Designing a nanobody against a dTTP/UTP pyrophosphatase

A lysine sharing a loop with two acidic residues marks this site on the target, a dTTP/UTP pyrophosphatase from Eubacteriales. All structures and binding effects described here are inferred by computation, and none has been measured.

Target sequence: MALILASGSPRRRELMALIAPDYTVMTSDVDESKIAADTPAHLAQALATAKARAVAASHPEDIVCGFDTVVECDGEVFGKPHDEADALRMLRALSGCTHKVHTGVCICRGTRAAATVETTLVTFSSIEEEDLLAYVRTPEPYDKAGAYAIQGHAALWCVGIAGCYYNIMGLPVHRAAQLLRAFR

Starting nanobody: AVQLQASGGGFVQPGGSLRLSCAASGFTDDIDVTGWFRQAPGKEREFVSAIGWSDGSTYYADSVKGRFTISRDNSKNTVYLQMNSLRAEDTATYYCAADAYDVSSGGYDYYWGQGTQVTVSS

Computed backbone of the complex, before any changes:
């Protein structure tokens, strides 16, 4: 019986190490465009569940942990930006506002599954256009929901956080650890 | 820490091609994104292209879309930028950079390679 992290995210790999010293990374292809939900929070949960179940299908004796993070701004889901212009669009929308970060968590073994979603509120200051342009000229915004990394240089814009900080990085460590304890 | 070595620059005529390489060494397992950026004399550094290490997603500036292709060779920890249909305005120093976790500082930071010159001139 092994513990499997169903994510290739380096950020999640670092955080998962806090929960368990030994685990294996495995991913599988999930067509995320085929998954729908009625709210951004439910979408994150559905996507995390799909990722965990896709790996679990070939590892029925193992515990599989799936995660998915979306940013919600005024009801719109911000995923990973498609290009530089999309990154700017997202950051302009987040500037001077409080937004939500939802991370779905699914832990499964065989037919057993537990799934939930963790939500953190993040407030950004108004961001000067010059600073936005400088930011998208770095590698940080790419491959990240909402085009930013709270643990990186976007921290300079963070006025406050209500909820789990690690949730913003993509793995709500406390919630995930509690769910995993129930499976053991 | 991550160390980046960029290479492959040179002189080329308009319409020509070059391939840039960015070789990563050190703690490469902690890289989130590798990107290419360029700076022409008297201009600000601008984004060219990036590739995410988690799923291989690619990103392009509008000015290079359709002409440049970024790719990654996982076995060599090397990211490539294939530059086709080069134009005079592509002349710049090209830098590769990575967003990565730095064990020594306990945080994420940017790592920049040395620049490689691309000159497109008739």
């Amino acid at each position: 019986m092994a513990l499997i992290l169903a994510s290739g995210s380096p950020r999640r790999r670092e955080l998962m190490a806090l929960i368990a010293p030994d685990y294996t990374v495995m991913t599988s292809d999930v067509d995320e465009s085929k998954i729908a939900a009625d709210t951004p929070a439910h979408l994150a949960q559905a996507l995390a569940t799909a990722k965990a179940r896709a790996v679990a299908a070939s590892h029925p004796e193992d515990i599989v942990c799936g995660f998915d993070t979306v940013v919600e701004c005024d009801g719109e889901v911000f995923g990973k930006p498609h290009d530089e212009a999309d990154a700017l669009r997202m950051l302009r929308a987040l500037s001077g506002c409080t937004h939500k970060v939802h991370t779905g968590v699914c832990i499964c073994r065989g037919t057993r599954a537990a799934a939930t979603v963790e939500t953190t509120l993040v407030t950004f200051s108004s961001i000067e256009e010059e600073d936005l342009l400088a930011y998208v000229r770095t590698p940080e915004p790419y491959d990240k929901a909402g085009a930013y990394a709270i643990q990186g240089h976007a921290a300079l814009w963070c006025v406050g956080i209500a909820g789990c900080y690690y949730n913003i990085m993509g793995l709500p460590v406390h919630r995930a650890a509690q769910l995993l304890r129930a499976f053991r | 820490a991550v160390q980046l070595q960029a290479s492959g620059g040179g002189f080329v005529q308009p319409g020509g091609s070059l391939r840039l390489s960015c070789a990563a060494s050190g703690f490469t397992d902690d890289i989130d994104v590798t990107g290419w950026f360029r700076q022409a004399p008297g201009k600000e550094r601008e984004f060219v292209s990036a590739i995410g290490w988690s799923d291989g997603s690619t990103y392009y500036a509008d000015s290079v879309k359709g002409r440049f292709t970024i790719s990654r060779d996982n076995s060599k920890n090397t990211v490539y930028l294939q530059m086709n249909s080069l134009r005079a305005e592509d002349t710049a120093t090209y830098y590769c950079a990575a967003d990565a976790y730095d064990v020594s500082s306990g945080g994420y930071d940017y790592y920049w390679g040395q620049g490689t010159q691309v000159t497109v001139s008739s």

Residues are numbered sequentially along each chain, with no antibody numbering scheme. The lysine is the target's Lys144, and its acidic neighbours are Glu140 and Asp143. Each candidate is made from the baseline, the best design so far, and compared with it.

1. What happens with V33Y+A98Y+D99R, which puts larger side chains into CDR1 and CDR3? It is predicted to diminish binding greatly, and the nanobody cannot be placed reliably. In the baseline, all three residues lie at or near the target's Pro139, and Asp99 forms a salt bridge with target Lys144. Crowding and charge reversal are both plausible causes, but their effects cannot be separated.

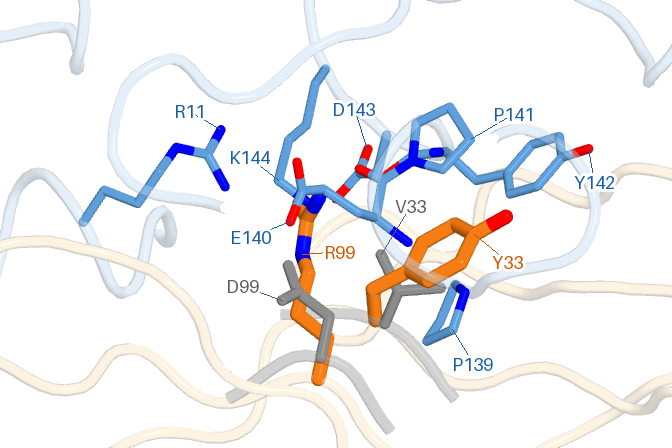
D99R and V33Y laid onto the baseline pose, with old side chains gray, new ones orange, and target residues, including Pro139, Tyr142 and Lys144, blue. Throughout, dashed lines are the polar contacts of just the one model drawn; the discussion ignores those that don't recur across predictions.

2. How does G52N+Y101K fare? It ranks lower. In CDR2, Asn52 makes a hydrogen bond to target Asp143, which glycine only grazed, while in CDR3, Lys101 replaces tyrosine packing with a salt bridge to target Glu14. However, the binder's Ser54 loses its hydrogen bond to Asp143, and its Tyr59 stops packing there. The new polar contacts may not repay what they displace.

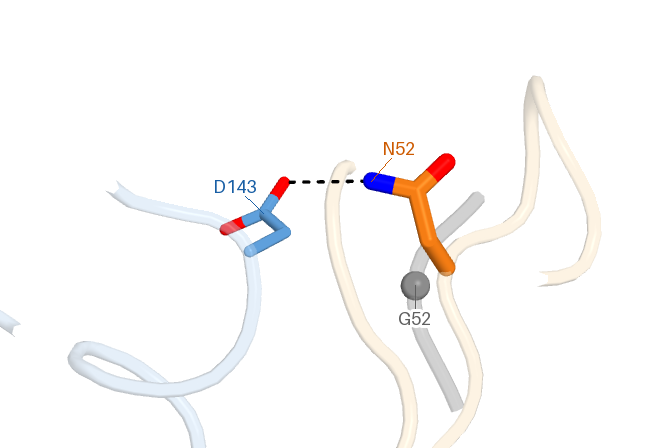
G52N beside the target's Asp143.

3. What does A97L+Y108W do in CDR3? The predicted effect is strongly negative, and no trustworthy binding arrangement emerges. The binder's Ala97 originally rests against target Pro139, while Tyr108 lies along target Arg11 and Gln151 and hydrogen-bonds to Glu14. Either larger replacement might fit poorly, and tryptophan also lacks the tyrosine hydroxyl.

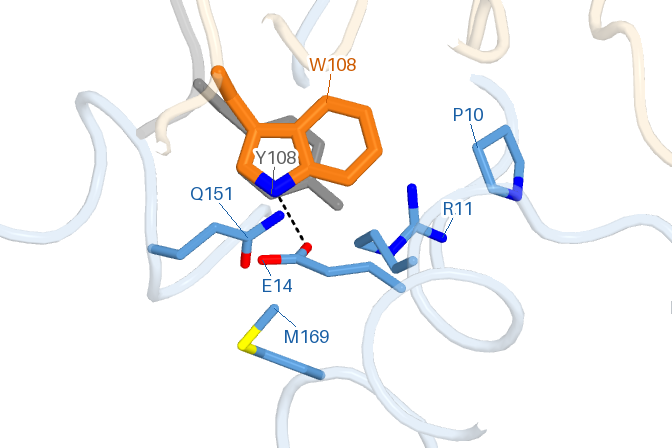
Y108W among the target's Pro10, Arg11, Glu14, Gln151 and Met169.

4. What if D29K+D32H+D99K replaces three aspartates across CDR1 and CDR3? This is expected to reduce affinity sharply. In the baseline, Asp29 has a backbone hydrogen bond with target Arg13, Asp32 pairs with target Arg11 and Lys144, and Asp99 also pairs with Lys144. The candidate's placement is too uncertain to reveal new contacts, but removing acids that face basic residues probably sacrifices attraction, and lysines could add repulsion.

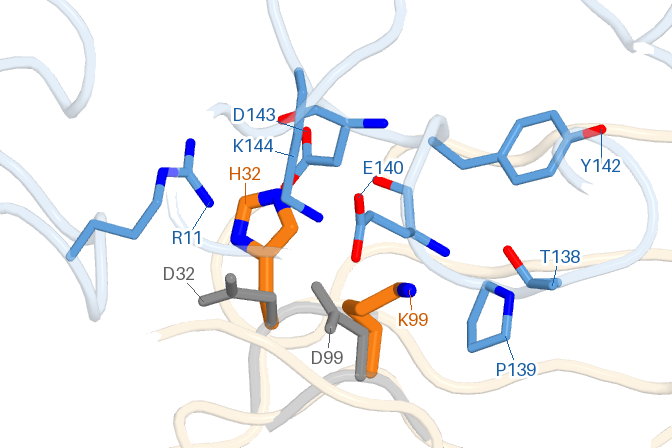
D32H and D99K laid onto the baseline pose near the target's Arg11, Glu140, Asp143 and Lys144.

5. How does Y101V alone compare? It is predicted to boost binding and becomes the baseline. The binder's Tyr101 leaned against target Glu14, which valine scarcely reaches. Elsewhere, binder Tyr108 gains packing with target Glu140, Ala149 and Gly152, and binder Asp99 no longer sits close to the like charge of Glu140. The benefit may therefore come from CDR3 settling differently.

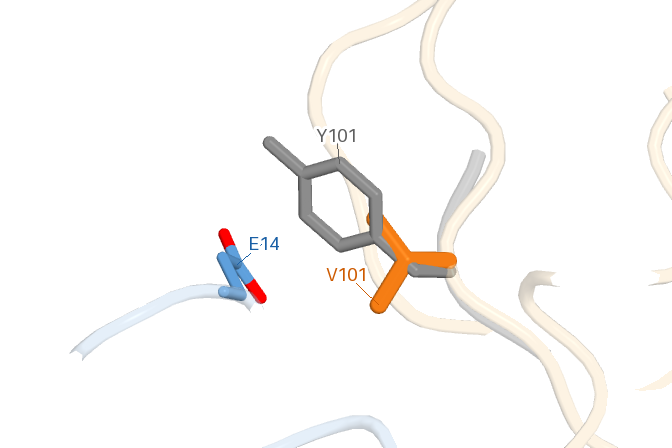
Y101V beside the target's Glu14.

6. What follows from D30N+Y59K, in CDR1 and CDR2? The pair is predicted to be harmful. Asn30 loses the aspartate's faint contact with target Pro10 and Arg13. Lys59 still lies against target Pro81 and His82, but gives up the tyrosine's packing and hydrogen bond with Asp143. Binder Tyr108 also loses some of its recent packing. Neither mutation can be blamed individually.

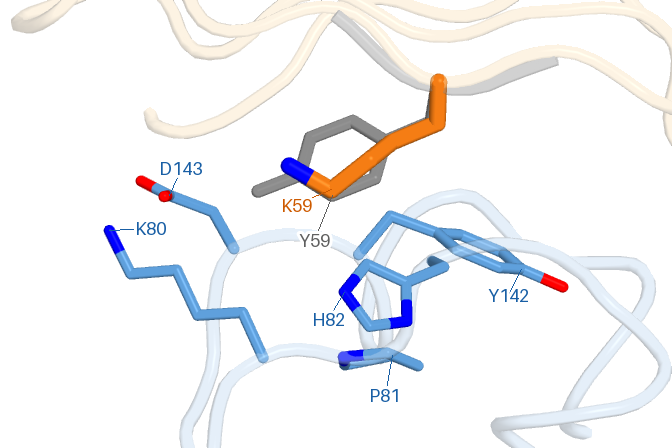
Y59K near the target's Pro81, His82, Tyr142 and Asp143.

7. And how does D32E+Y59K+Y108E, spanning all three CDRs, turn out? It ranks higher, so all three mutations are carried forward. The longer Glu32 forms salt bridges with target Arg11 and Lys144, whereas the baseline's Asp32 reaches only Arg11. Glu108 exchanges some aromatic packing for a salt bridge to Lys144 and a hydrogen bond to target Gln151. Lys59 again rests on target Pro81 and His82. Added attraction to Lys144 plausibly outweighs repulsion from its acidic neighbours, though the credit belongs to the combination.

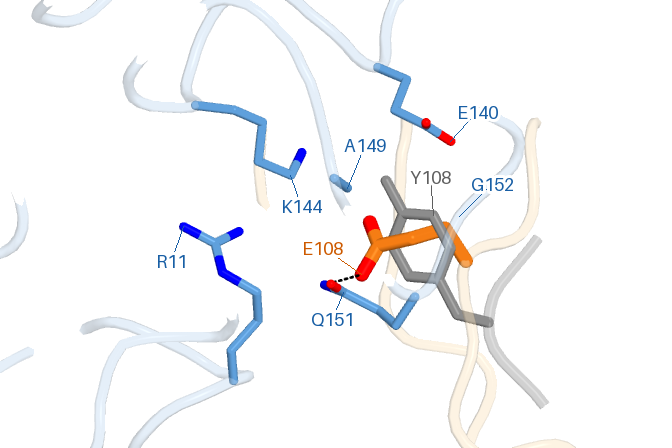
Y108E among the target's Glu140, Lys144, Gln151 and Gly152.

8. Where does E32N+A50Y land? It ranks far lower. Neutral Asn32 loses the salt bridges to target Arg11 and Lys144 and merely brushes Pro10. In CDR2, Tyr50 extends beyond alanine's contact with target Tyr142 to reach Pro139 and Asp143, while binder Val33 loses its hold on those same two residues. Lost charge pairing, displacement by the new ring, or both could be responsible.

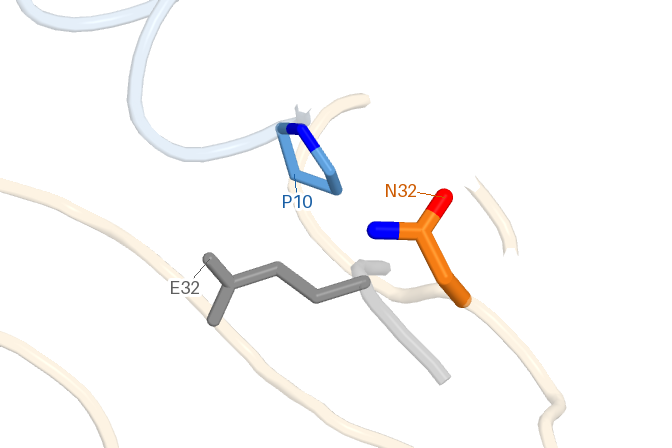
E32N near the target's Pro10, with the old binder laid onto the new pose.

9. What does V33A do by itself? It is predicted to be harmless but brings no clear gain, so valine stays. Alanine keeps this CDR1 position's contact with target Asp143 and loses Pro139. Meanwhile, binder Trp112 picks up Pro139, and binder Glu108 gains a salt bridge to target Arg11, which may compensate.

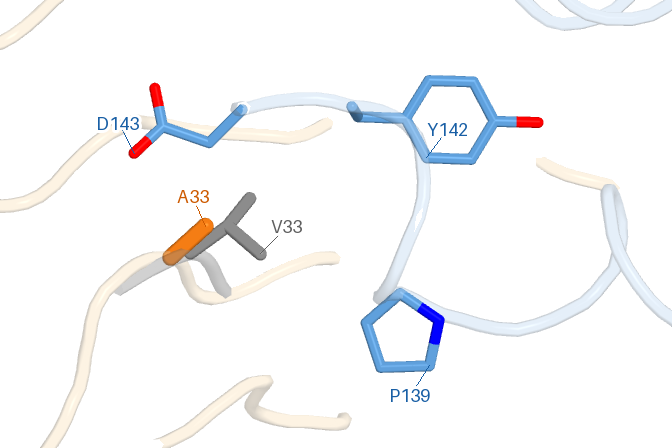
V33A beside the target's Pro139, Tyr142 and Asp143.

10. What comes of D30E+V101Y, which lengthens a CDR1 acid and restores a CDR3 tyrosine? It is expected to enhance affinity and becomes the baseline. Glu30, like the aspartate, hardly meets the target. Tyr101 keeps valine's current contacts with target Pro10 and Arg11, adds Glu14, Gln151 and Met169, and hydrogen-bonds to Glu14. Removing this ring was favorable earlier, so perhaps it fits better now that binder position 108 no longer holds a tyrosine. A contribution from Glu30 remains possible.

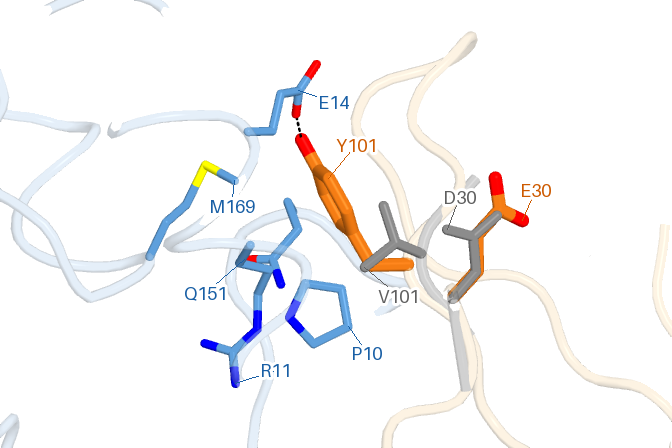
V101Y and D30E with the target's Pro10, Arg11, Glu14, Gln151 and Met169.

11. How does the nanobody respond to E32D+V33A+Y110F? The predicted effect is negative. Asp32 preserves the glutamate's salt bridges, and Ala33 again lets go of target Pro139. In CDR3, Phe110 retains most of the ring packing but loses tyrosine's hydrogen bonds to target Thr138, Glu140 and His153. Since V33A alone was about neutral, the missing hydroxyl is a reasonable suspect, although this candidate does not isolate it.

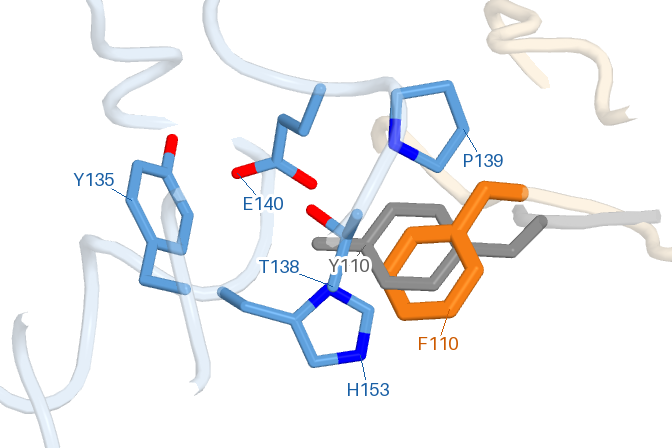
Y110F among the target's Thr138, Pro139, Glu140 and His153.

12. What if K59Y returns CDR2 to its starting sequence? This is predicted to diminish binding, so lysine stays. Tyr59 keeps the contacts with target Pro81 and His82 and adds packing against Tyr142, with a hydrogen bond to its backbone. Binder Phe47 loses contact with target Asp83, while binder Lys65 gains a salt bridge there. These contacts do not readily explain the result.

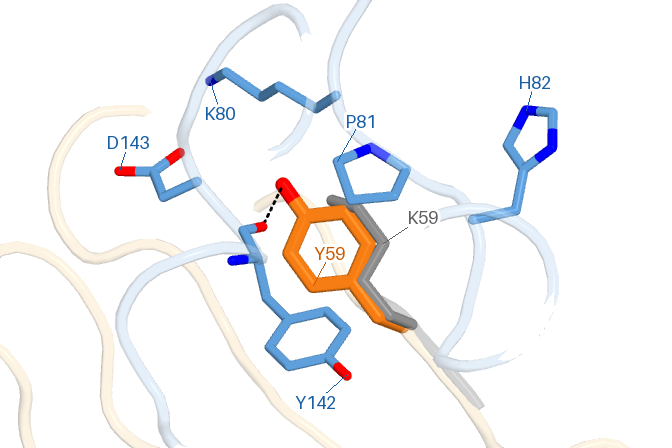
K59Y near the target's Pro81, His82 and Tyr142.

13. What is the effect of D99H in CDR3? It is predicted to be very harmful. Histidine still rests against target Pro139 and Glu140 and hydrogen-bonds to Glu140 and Lys144, but the aspartate's salt bridge to Lys144 disappears. Binder Glu108 loses its bridge to that lysine too. Hydrogen bonds from a mostly neutral ring seem a poor substitute for charge pairing here.

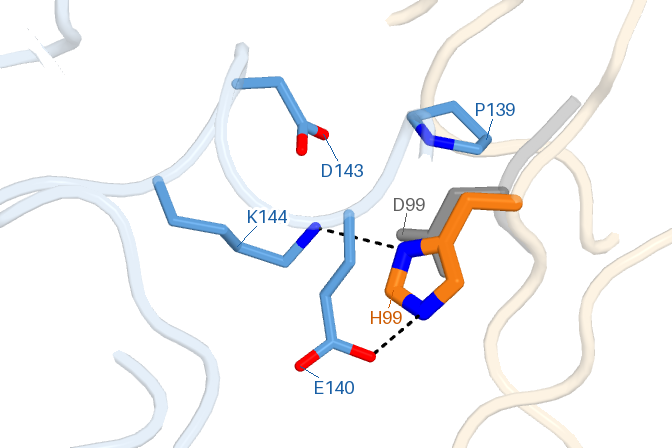
D99H with the target's Pro139, Glu140, Asp143 and Lys144.

14. How does D99I, a hydrophobic residue at the same position, compare? It also ranks far lower than the baseline. Isoleucine preserves packing with target Pro139 and Glu140 and removes a negative charge from beside the target's acids, but cannot pair with Lys144. As with histidine, binder Tyr110 loses contact with Pro139. Together, these single mutations suggest that Asp99 supplies an important charge and helps position nearby CDR3 residues.

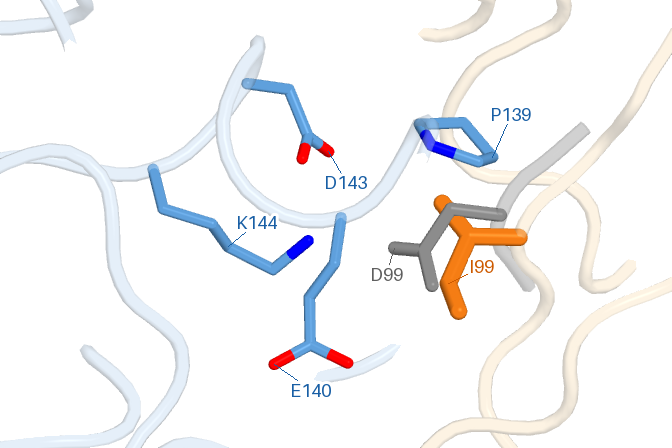
D99I with the target's Pro139, Glu140, Asp143 and Lys144.

15. What about D29Q+Y101E, which removes an acid from CDR1 and adds one to CDR3? It is expected to reduce affinity greatly. Gln29 has no stable target contact, so the backbone hydrogen bond with Arg13 is gone. Glu101 gains a salt bridge to target Arg11, but abandons most of the tyrosine's broad packing and approaches the like charge of target Glu14. The losses at either position may outweigh the new bridge.

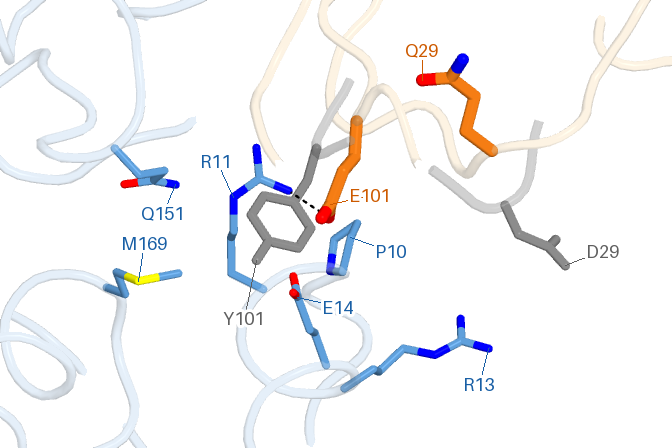
Y101E and D29Q near the target's Arg11, Arg13, Glu14 and Met169.

16. Where does E32D+V33W+G106H lead? The predicted effect is strongly negative, and the complex cannot be modelled with confidence. In the baseline, binder Val33 sits against target Pro139 and Asp143, and Gly106 in CDR3 just skims target Gln151. Aspartate at binder position 32 has made the same salt bridges as glutamate before, so suspicion falls more on tryptophan's bulk or the loss of a flexible glycine.

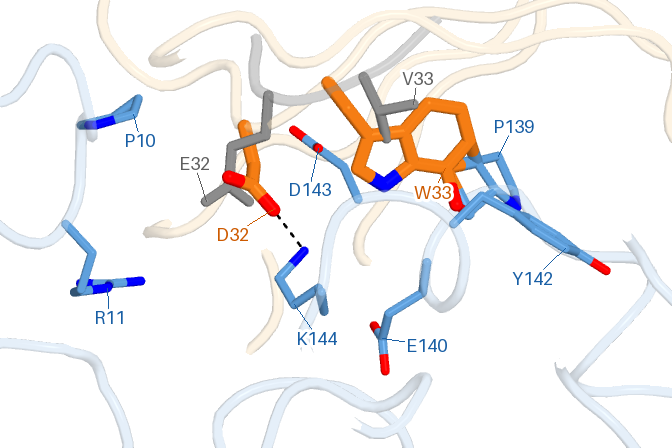
E32D and V33W among the target's Arg11, Pro139, Asp143 and Lys144.

17. What does S54H do in CDR2? It ranks about level with the baseline, which is retained. Histidine touches target Gly8 just as serine does, and binder Trp112 gains contact with target Pro139. This position appears to have room for a ring without profiting from it.

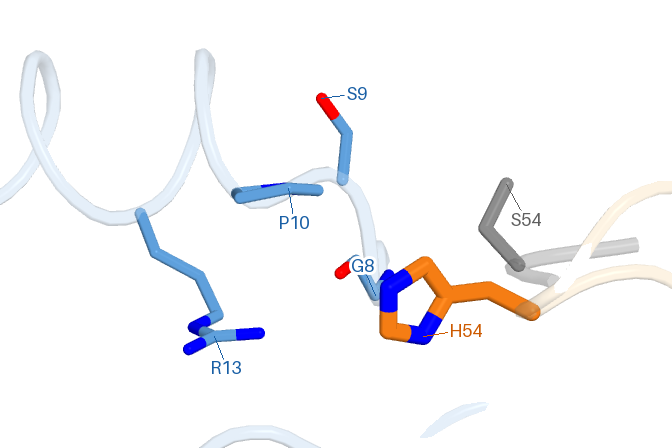
S54H near the target's Gly8, Ser9, Pro10 and Arg13.

The best design overall is candidate 10, which ranks far higher than the start in predicted binding and has a confidently modelled interface. It carries D30E+D32E+Y59K+Y108E, with position 101 back at its original tyrosine.

Final nanobody: AVQLQASGGGFVQPGGSLRLSCAASGFTDEIEVTGWFRQAPGKEREFVSAIGWSDGSTKYADSVKGRFTISRDNSKNTVYLQMNSLRAEDTATYYCAADAYDVSSGGEDYYWGQGTQVTVSS

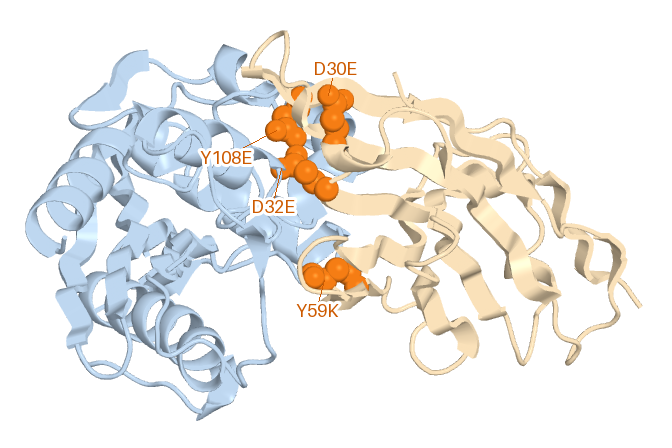
The whole final complex, with the target pale blue, the binder pale orange, and side chains that differ from the start as orange spheres.

The predictions favor a binder that gathers acids around the target's Lys144. Binder Asp99 has the clearest support, since both single replacements rank far lower. Glu32, which also reaches target Arg11, and Glu108, which hydrogen-bonds to target Gln151, are supported as part of a combination.

Around these acids, the favored binder has tyrosines that both pack and hydrogen-bond: Tyr110 against target Thr138, Glu140 and His153, and Tyr101 against target Glu14 and its surroundings, though the value of Tyr101 depends on the rest of the design. Lysine is preferred to tyrosine at binder position 59. Compact Val33 and Ala97 meet target Pro139, while the unmutated framework residues Phe37 and Phe47 extend the modelled packing along that loop. Alanine at binder position 33 and histidine at 54 are tolerated.

The predictions argue against neutralizing or reversing the acids that face Arg11 and Lys144. They also advise caution with bulky residues near Pro139, at binder positions 33, 50, 97 and 98, although these appear only in combinations. Finally, a new contact should be weighed against what it displaces, since several candidates gain one and still rank lower.